Q: How does a small helical binder engage a surface where acidic and basic side chains lie among exposed methionines, a leucine and aromatic rings? That is the problem at this site on a DUF1642 domain-containing protein from Halanaerobiales.

The target sequence is: MKAKVNLEDVIEAITLSMREVKYYYSKKTGAIFMITDYELMEAEGDPDINKFPEWQQENIKAAIDILSTFDYIKLPEDYEIDDYEIMESFCYSIEDNNLRNIMCKAIQGRGAFSRFKDKIYQYDIADEWYDYQDQKYREIAIEWCEKHEIEYVDNKH

The starting minibinder, 65 residues long, is: MEKSPRLKRLERRRDQAAQLIPELEEYMAENPDLDGEAADDADRTYNKLIDKFNALVAKIEERLS

Predicted starting complex, target first:
């Protein structure tokens, strides 16, 4: 029996993805764990959990369980998210020809993300960008849930 | 007063981002000659983390108002 996941938690985990950390969804509990490569490496070595700080012991236990069962599903890893394509498609969607040309040029070459970020504030389109990005991450989260047949809820306060 | 589970999760995510940002800044400062792919990856990740840190701060502030 699968637990339901809070969609906002999936979106936040995808947002915080990077190469040295991975996120795992527990099919049993619906909890999402941020597990570092270090914690996975320690878990492989049959660790003495008590020698880790108390705040880390839950993560080590989860890492051991992740490695020894099929009760977890990995969330999209950092490399699976094409942030450049999201940025590029936003730039091409701009209706004003002059601004579109400026933005499309800004994303060419090294330093693209930093220049893009400078430009969206300079031209006062940051709100539009972040709405666009949030929608794309939401689509990725929903697609991941559907691919793995995970039921989700959108709980807000 | 006891914080809601949602607020606690937001605070944890904010703290995670806050920890990762200076680590990435130090990495980039210590490696000014990164090749194209590694440089692009660092640039992308850094800007992504900054954006999400700011969004989390805003969401937390909204819930505290």
């Amino acid at each position: 029996m699968k637990a339901k996941v809070n969609l906002e938690d999936v979106i936040e985990a995808i947002t915080l993805s990077m190469r040295e950390v991975k996120y795992y969804y527990s099919k049993k509990t619906g909890a999402i764990f941020m597990i570092t490569d270090y914690e996975l490496m320690e878990a492989e070595g049959d660790p003495d959990i008590n020698k880790f700080p108390e705040w880390q012991q839950e993560n080590i236990k989860a890492a051991i369980d992740i490695l020894s069962t099929f009760d977890y599903i990995k969330l999209p890893e950092d490399y699976e998210i094409d942030d450049y394509e999201i940025m590029e498609s936003f730039c091409y969607s701009i209706e004003d020809n002059n601004l579109r040309n400026i933005m499309c040029k800004a994303i060419q070459g090294r330093g693209a993300f930093s220049r893009f970020k400078d430009k969206i504030y300079q031209y006062d389109i940051a709100d539009e960008w972040y709405d666009y990005q949030d929608q794309k991450y939401r689509e990725i989260a929903i697609e991941w849930c559907e691919k793995h047949e995970i039921e989700y809820v959108d709980n807000k306060h | 007063m006891e914080k809601s589970p949602r607020l606690k999760r937001l605070e944890r995510r904010r703290d995670q981002a806050a920890q990762l940002i200076p680590e990435l800044e130090e990495y980039m400062a210590e490696n000014p000659d990164l090749d194209g792919e590694a440089a692009d990856d660092a640039d992308r990740t850094y800007n992504k983390l900054i954006d999400k840190f700011n969004a989390l701060v805003a969401k937390i502030e909204e819930r505290l108002s």

A: Polar groups that give up water need new partners, while nonpolar ones benefit from being covered. Each design is compared with the parent sequence, the best one up to that point. All structures and outcomes here are predictions, with no binding measurements behind them.

Q: What does Lys48→Phe do in the binder's second helix?

A: Lys48 forms salt bridges with the target's Asp78 and Asp83. The substitution is strongly disfavored by the calculation, and no reliable binding arrangement emerges. A phenyl ring probably makes a poor neighbor for carboxylates that had a positive partner.

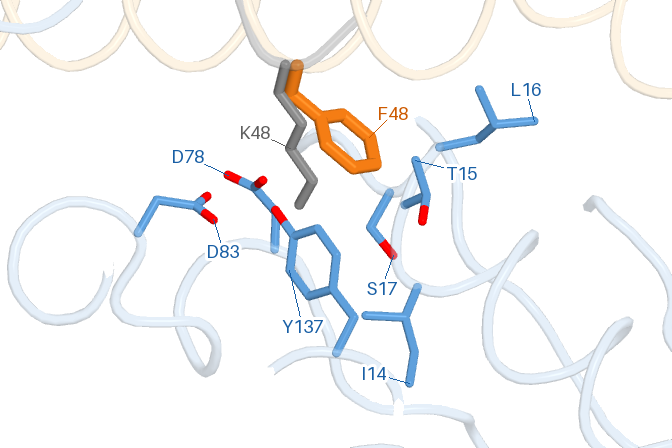
Lys48→Phe, with the old side chain in gray, the new one in orange, and target residues including Asp78, Asp83 and Tyr137 in blue. The close-ups each come from a single predicted structure, whose polar contacts are dashed; the text goes by what most predictions agree on, which may be fewer bonds.

Q: And Asp51→Leu, a turn farther along?

A: Asp51 pairs with target Lys117 and hydrogen-bonds to target Tyr130. This design ranks lower, and its placement is uncertain. Leucine is similarly branched but can make neither polar interaction, which likely explains the drop.

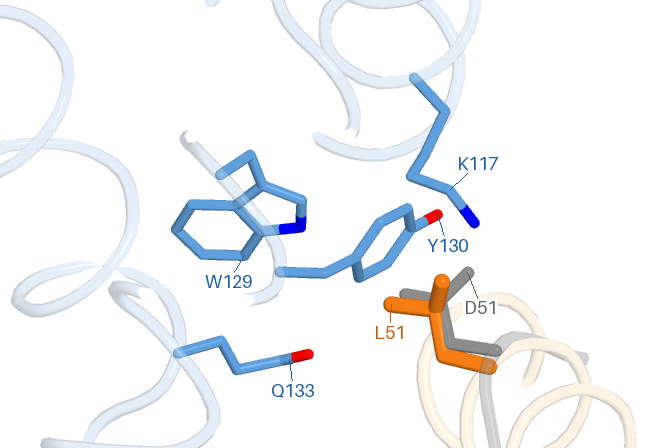
Asp51→Leu, shown with target Lys117, Tyr130 and Gln133.

Q: What about Arg63→Pro?

A: Arg63 has no consistent target contact. The substitution is predicted to be neutral and is not kept. Proline finds no partner either, though contacts shift elsewhere. So near the chain's end, its tendency to break helices may cost little.

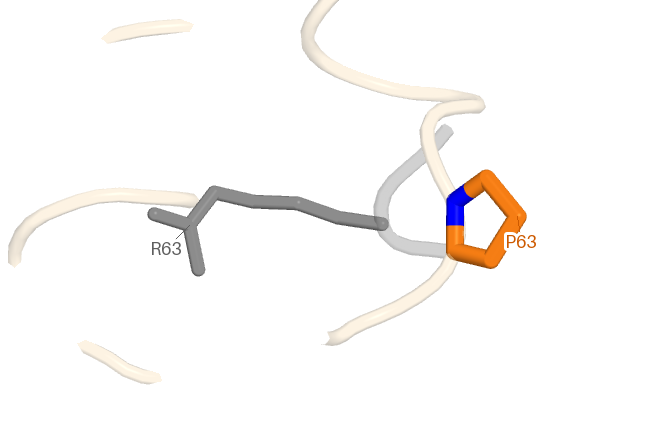
Arg63→Pro, with no target residue near enough to draw.

Q: How does Leu49→Phe fare?

A: Leu49 only grazes target Met18. Phenylalanine is predicted to destabilize the complex, and the binder cannot be placed with confidence. The ring may fit poorly, but such a light original contact does not settle the cause.

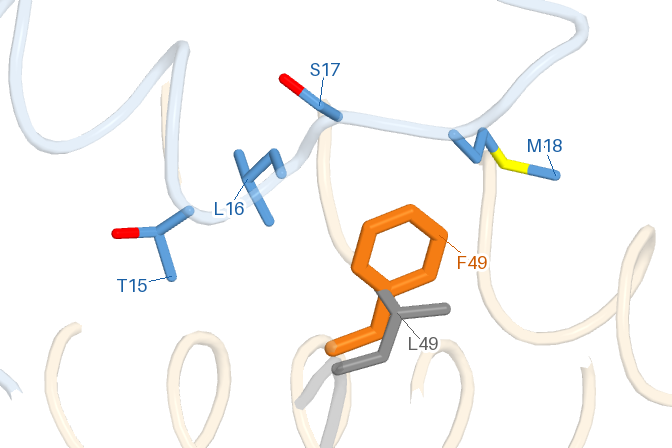
Leu49→Phe beside the target stretch from Thr15 to Met18.

Q: What happens with Arg44→Ile?

A: Arg44 bridges to the target's Asp78 and Asp83 and rests against its Phe113. The design ranks lower, with no dependable docking geometry. Isoleucine offers nonpolar surface, but presumably cannot make up for the lost charge pairing.

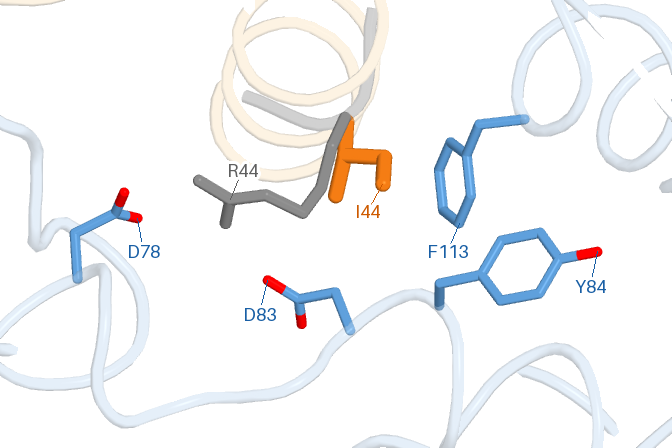
Arg44→Ile among target Asp78, Asp83, Tyr84 and Phe113.

Q: And Arg44→Gln, replacing that same partner of the aspartates with a polar residue?

A: It is also disfavored, and the binding mode is again unresolved. Glutamine can donate hydrogen bonds but is shorter and uncharged. Together, these designs suggest that the position needs arginine's charge, its reach, or both.

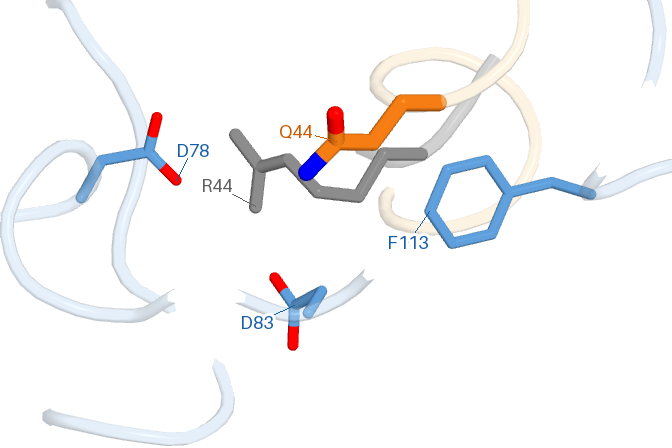
Arg44→Gln with target Asp78, Asp83 and Phe113.

Q: In the first helix, what does Arg13→Ala do?

A: Arg13 makes a salt bridge with target Glu12. The alanine design ranks higher and becomes the parent sequence. Ala13 lies against target Met34, while binder Lys8, Arg12 and Gln16 gain contacts with target Trp55, Glu39 and Met18, respectively. Some salt bridges elsewhere disappear. Removing a long side chain seems to let the helix settle differently against the methionines.

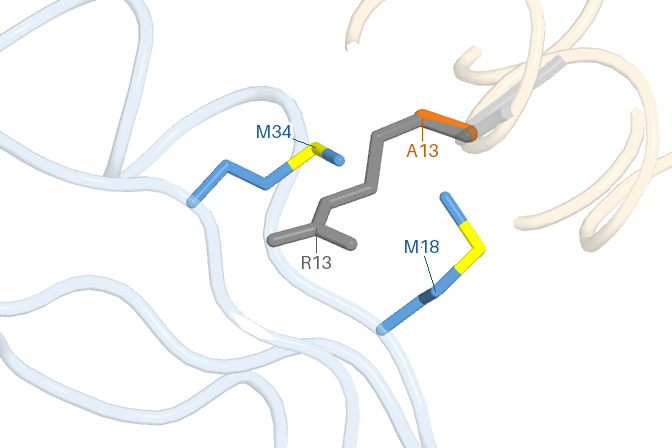
Arg13→Ala near target Met18 and Met34.

Q: What if that residue shrinks again, with Ala13→Gly?

A: This removes the methyl group touching target Met34. It is predicted to be beneficial, and Gly13 is carried forward. Glycine only brushes target Met18 and Met34, but binder Arg12 now meets Met34, and binder Arg9 hydrogen-bonds to the backbone of target Ile32. Room for these neighbors may outweigh both glycine's low helix propensity and the contacts lost with target Trp55 and Arg19.

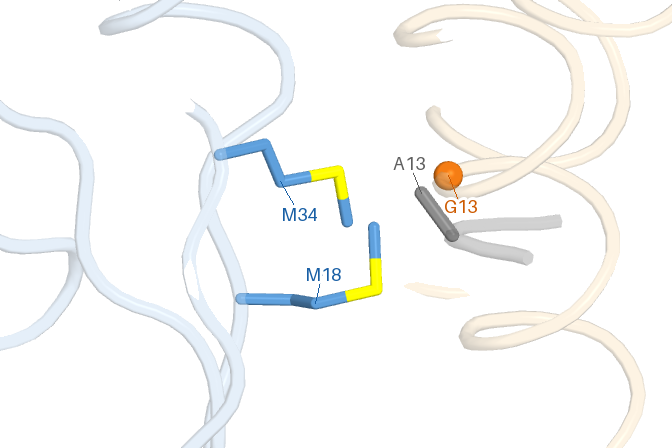
Ala13→Gly with target Met18 and Met34.

Q: How about Leu56→Ala?

A: Leu56 sits against target Leu16. The calculation disfavors the substitution, so leucine stays. Alanine scarcely reaches Leu16, and binder Lys52 trades its salt bridge to target Asp78 for contacts with target Thr15 and Met18. Reduced nonpolar contact, that rearrangement, or both could be responsible.

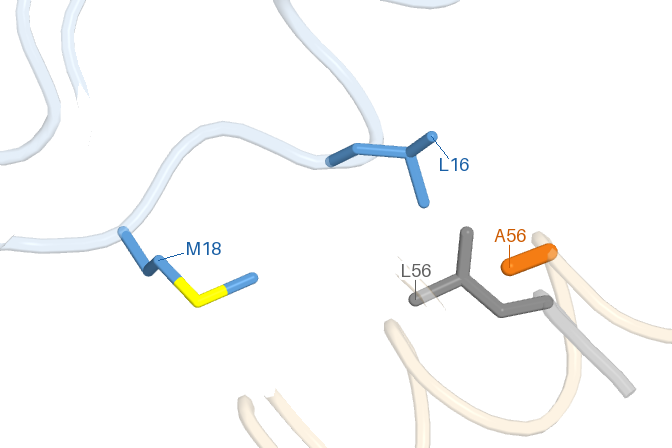
Leu56→Ala beside target Leu16 and Met18.

Q: And Lys59→Tyr?

A: Lys59 lies along the target's Glu12 and Leu16, forming a salt bridge with the glutamate. Tyrosine is predicted to be deleterious. It keeps only the Leu16 contact, which points to the lost charge pair as the likely cost.

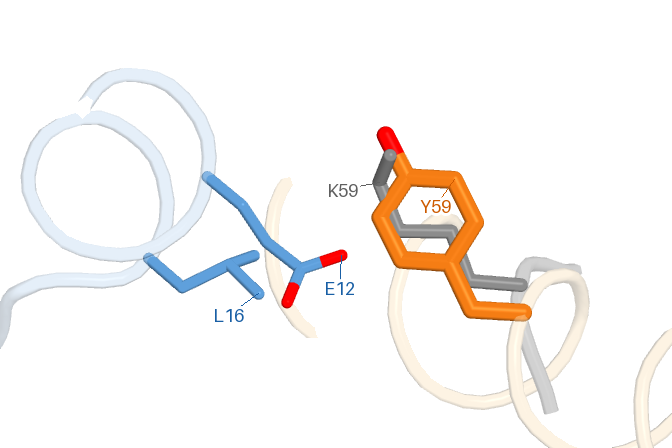
Lys59→Tyr with target Glu12 and Leu16.

Q: What comes of Lys52→Val?

A: Lys52 touches the target's Leu16 and Ser17, hydrogen-bonds to that serine's backbone and pairs with target Asp78. Valine is predicted to stabilize the complex and joins the parent sequence. It nestles against target Leu16 and Met18. Covering this nonpolar patch with a compact side chain is apparently worth more than the flexible lysine's polar interactions.

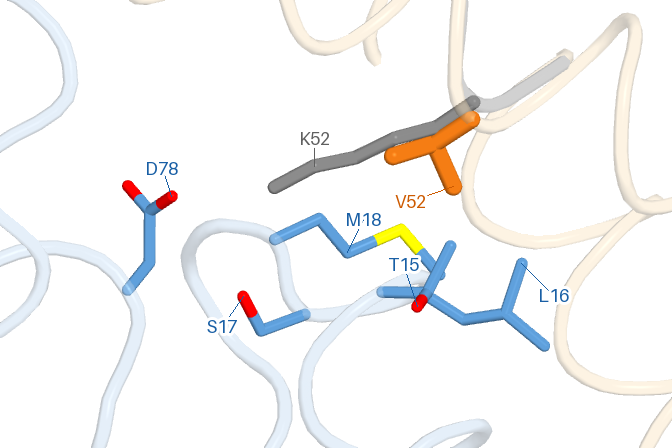
Lys52→Val among target Leu16, Ser17, Met18 and Asp78.

Q: On that parent sequence, what does Leu56→Phe do?

A: Leu56 still contacts target Leu16. The design ranks far lower and yields no trustworthy model of the complex. The space here is probably too tight for a rigid aromatic ring.

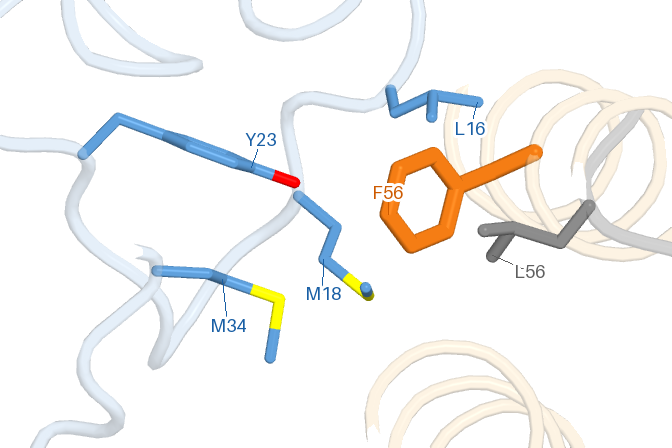
Leu56→Phe with target Leu16, Met18, Tyr23 and Met34.

Q: What about Asp51→Pro?

A: Asp51 retains its links to target Lys117 and Tyr130. Proline is predicted to be highly deleterious, leaving the binder's position uncertain. Like leucine, it removes the carboxylate. It also lacks the backbone amide hydrogen needed in mid-helix, so it may distort the surrounding interface.

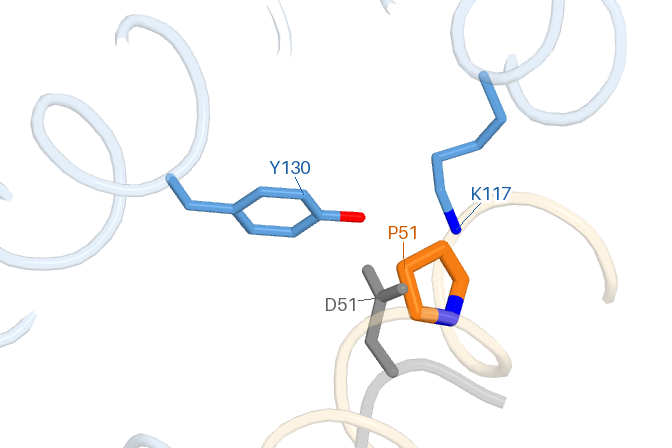
Asp51→Pro beside target Lys117 and Tyr130.

Q: How does Asp43→Asn compare with the parent sequence?

A: Asp43 accepts hydrogen bonds from the backbone of target Ala112, Phe113 and Ser114, and also bonds to the serine's side chain. Asparagine ranks far lower. The binder adopts a different orientation, in which Asn43 has no steady partner. Those target residues begin a helix, where free backbone NH groups suit a negative charge, and a neutral amide probably cannot cap them as well.

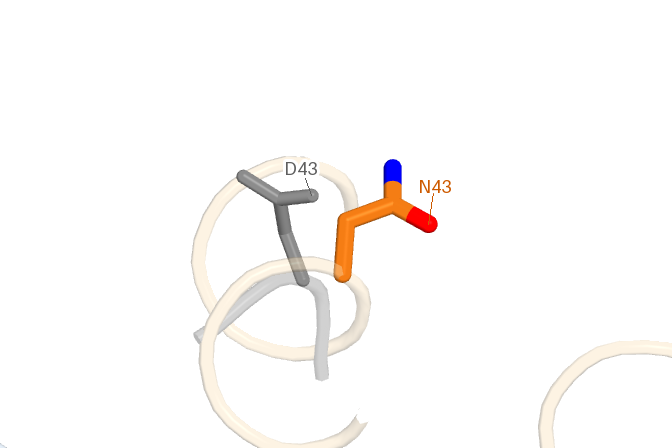
Asp43→Asn, with no target residue within drawing distance.

Q: And Arg9→Leu?

A: Arg9 hydrogen-bonds to the backbone of target Ile32 and leans on target Met34. The substitution is disfavored. Leucine preserves the methionine contact but not the hydrogen bond, suggesting that arginine's polar tip contributes here.

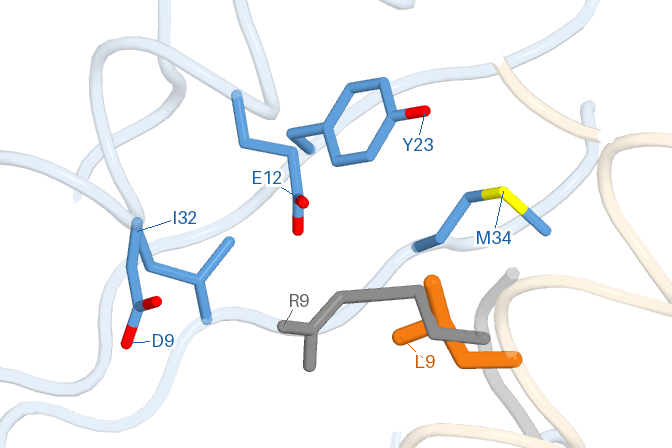
Arg9→Leu with target Asp9, Glu12, Ile32 and Met34.

Q: What is the effect of Gln16→Glu?

A: Gln16 touches target Met18 and Val21. The design ranks about level with the parent sequence, so glutamine remains. Glutamate contacts target Val21 and Thr36, perhaps exchanging one modest contact for another of similar worth.

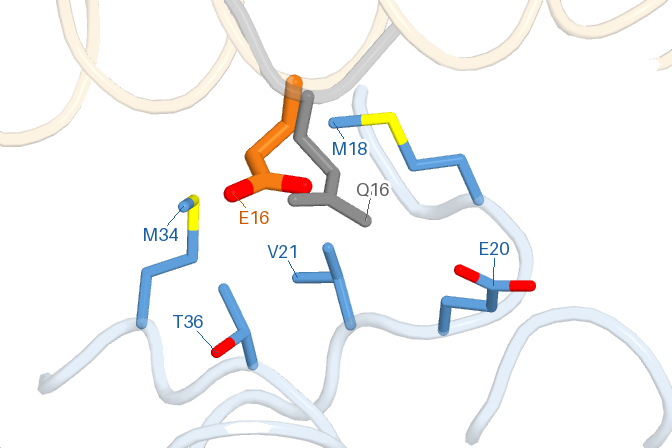
Gln16→Glu near target Met18, Val21 and Thr36.

Q: What does Asp43→Phe give?

A: It replaces the aspartate bonded to the target backbone from Ala112 to Ser114. It is predicted to destabilize the complex greatly, and no convincing arrangement is found. The ring adds bulk, but since asparagine also ranks far lower, the missing carboxylate is the likelier shared cause.

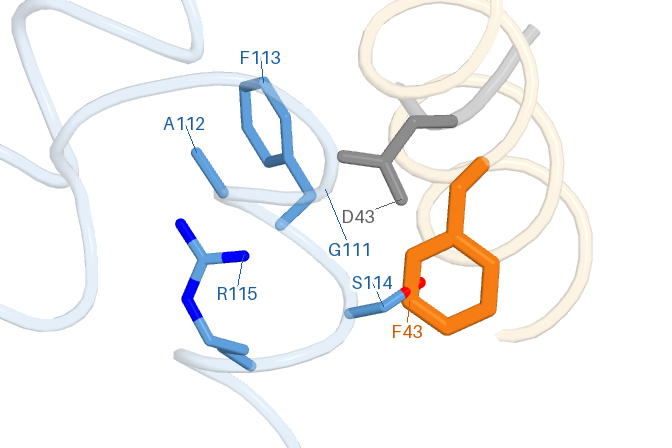
Asp43→Phe beside the target segment from Gly111 to Arg115.

Q: And Ala39→Asp, a turn earlier?

A: Ala39 rests against Arg110 in a target loop. The calculation strongly disfavors aspartate and leaves its contacts undetermined. A nearby arginine does not guarantee a salt bridge: the larger, charged group may crowd the loop or lose water without finding a partner.

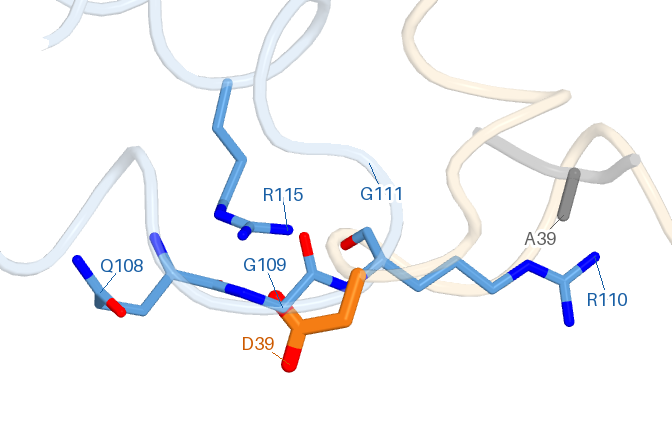
Ala39→Asp with target Gly109, Arg110, Gly111 and Arg115.

Q: What does Leu56→Ala do in the current parent sequence?

A: Once again it trims the leucine lying against target Leu16. This time the design ranks higher, and the substitution is kept. Ala56 makes only glancing contact with Leu16, while binder Arg6 gains contact with target Glu12, and binder Arg9 with target Asp9 and Ile32. The only sequence difference from the earlier Ala56 design is Val52 in place of lysine. Valine may cover the nonpolar patch well enough that a smaller neighbor allows a better overall fit.

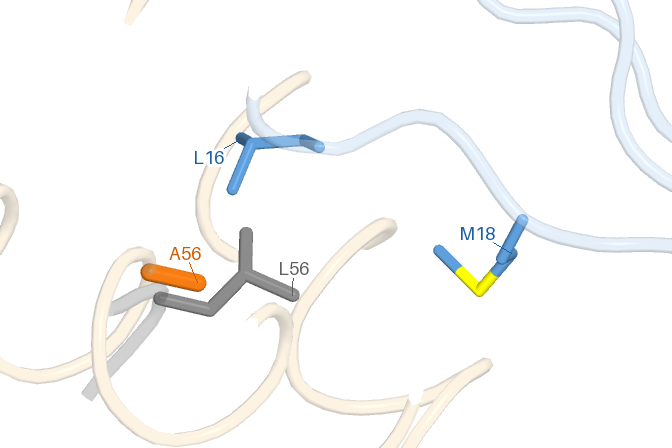
Leu56→Ala, shown with target Leu16 and Met18.

Q: Which design ranks highest overall?

A: The one combining Arg13→Gly, Lys52→Val and Leu56→Ala. It ranks far above the start, and its interface is predicted with confidence.

Its sequence is: MEKSPRLKRLERGRDQAAQLIPELEEYMAENPDLDGEAADDADRTYNKLIDVFNAAVAKIEERLS

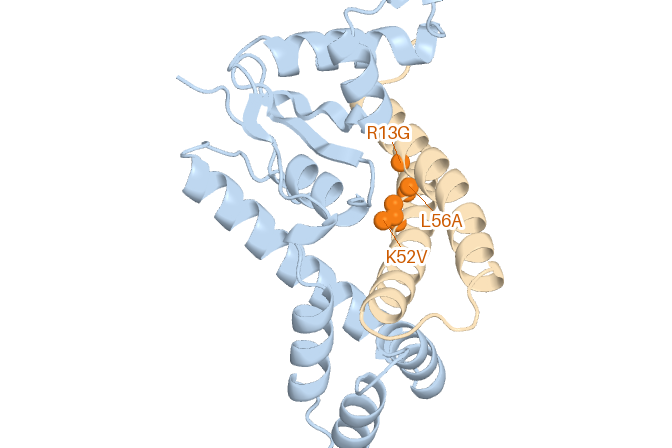
The whole final complex, with the target in pale blue, the binder in pale orange and side chains that differ from the start as orange spheres.

Q: So what does this target want from a binder?

A: The predictions favor charged anchors on the binder's second helix: Asp43 at the start of the target helix bearing Ala112, Arg44 facing target Asp78 and Asp83, Asp51 meeting target Lys117 and Tyr130, and Lys59 beside target Glu12. Binder Lys48 is preferred over phenylalanine, although in the final model its partner is target Tyr137.

Around the target's Leu16, Met18 and Met34, they favor compact binder residues: glycine at 13, valine at 52 and, with that valine present, alanine at 56. Binder Arg9 adds a hydrogen bond to the target backbone, and small Ala39 suits the target's Arg110 loop.

They disfavor neutralizing the anchors, phenylalanine at binder positions 49 or 56, aspartate at 39 and proline in the middle of the second helix. Where the target is nonpolar, they favor a close fit even at the price of a salt bridge.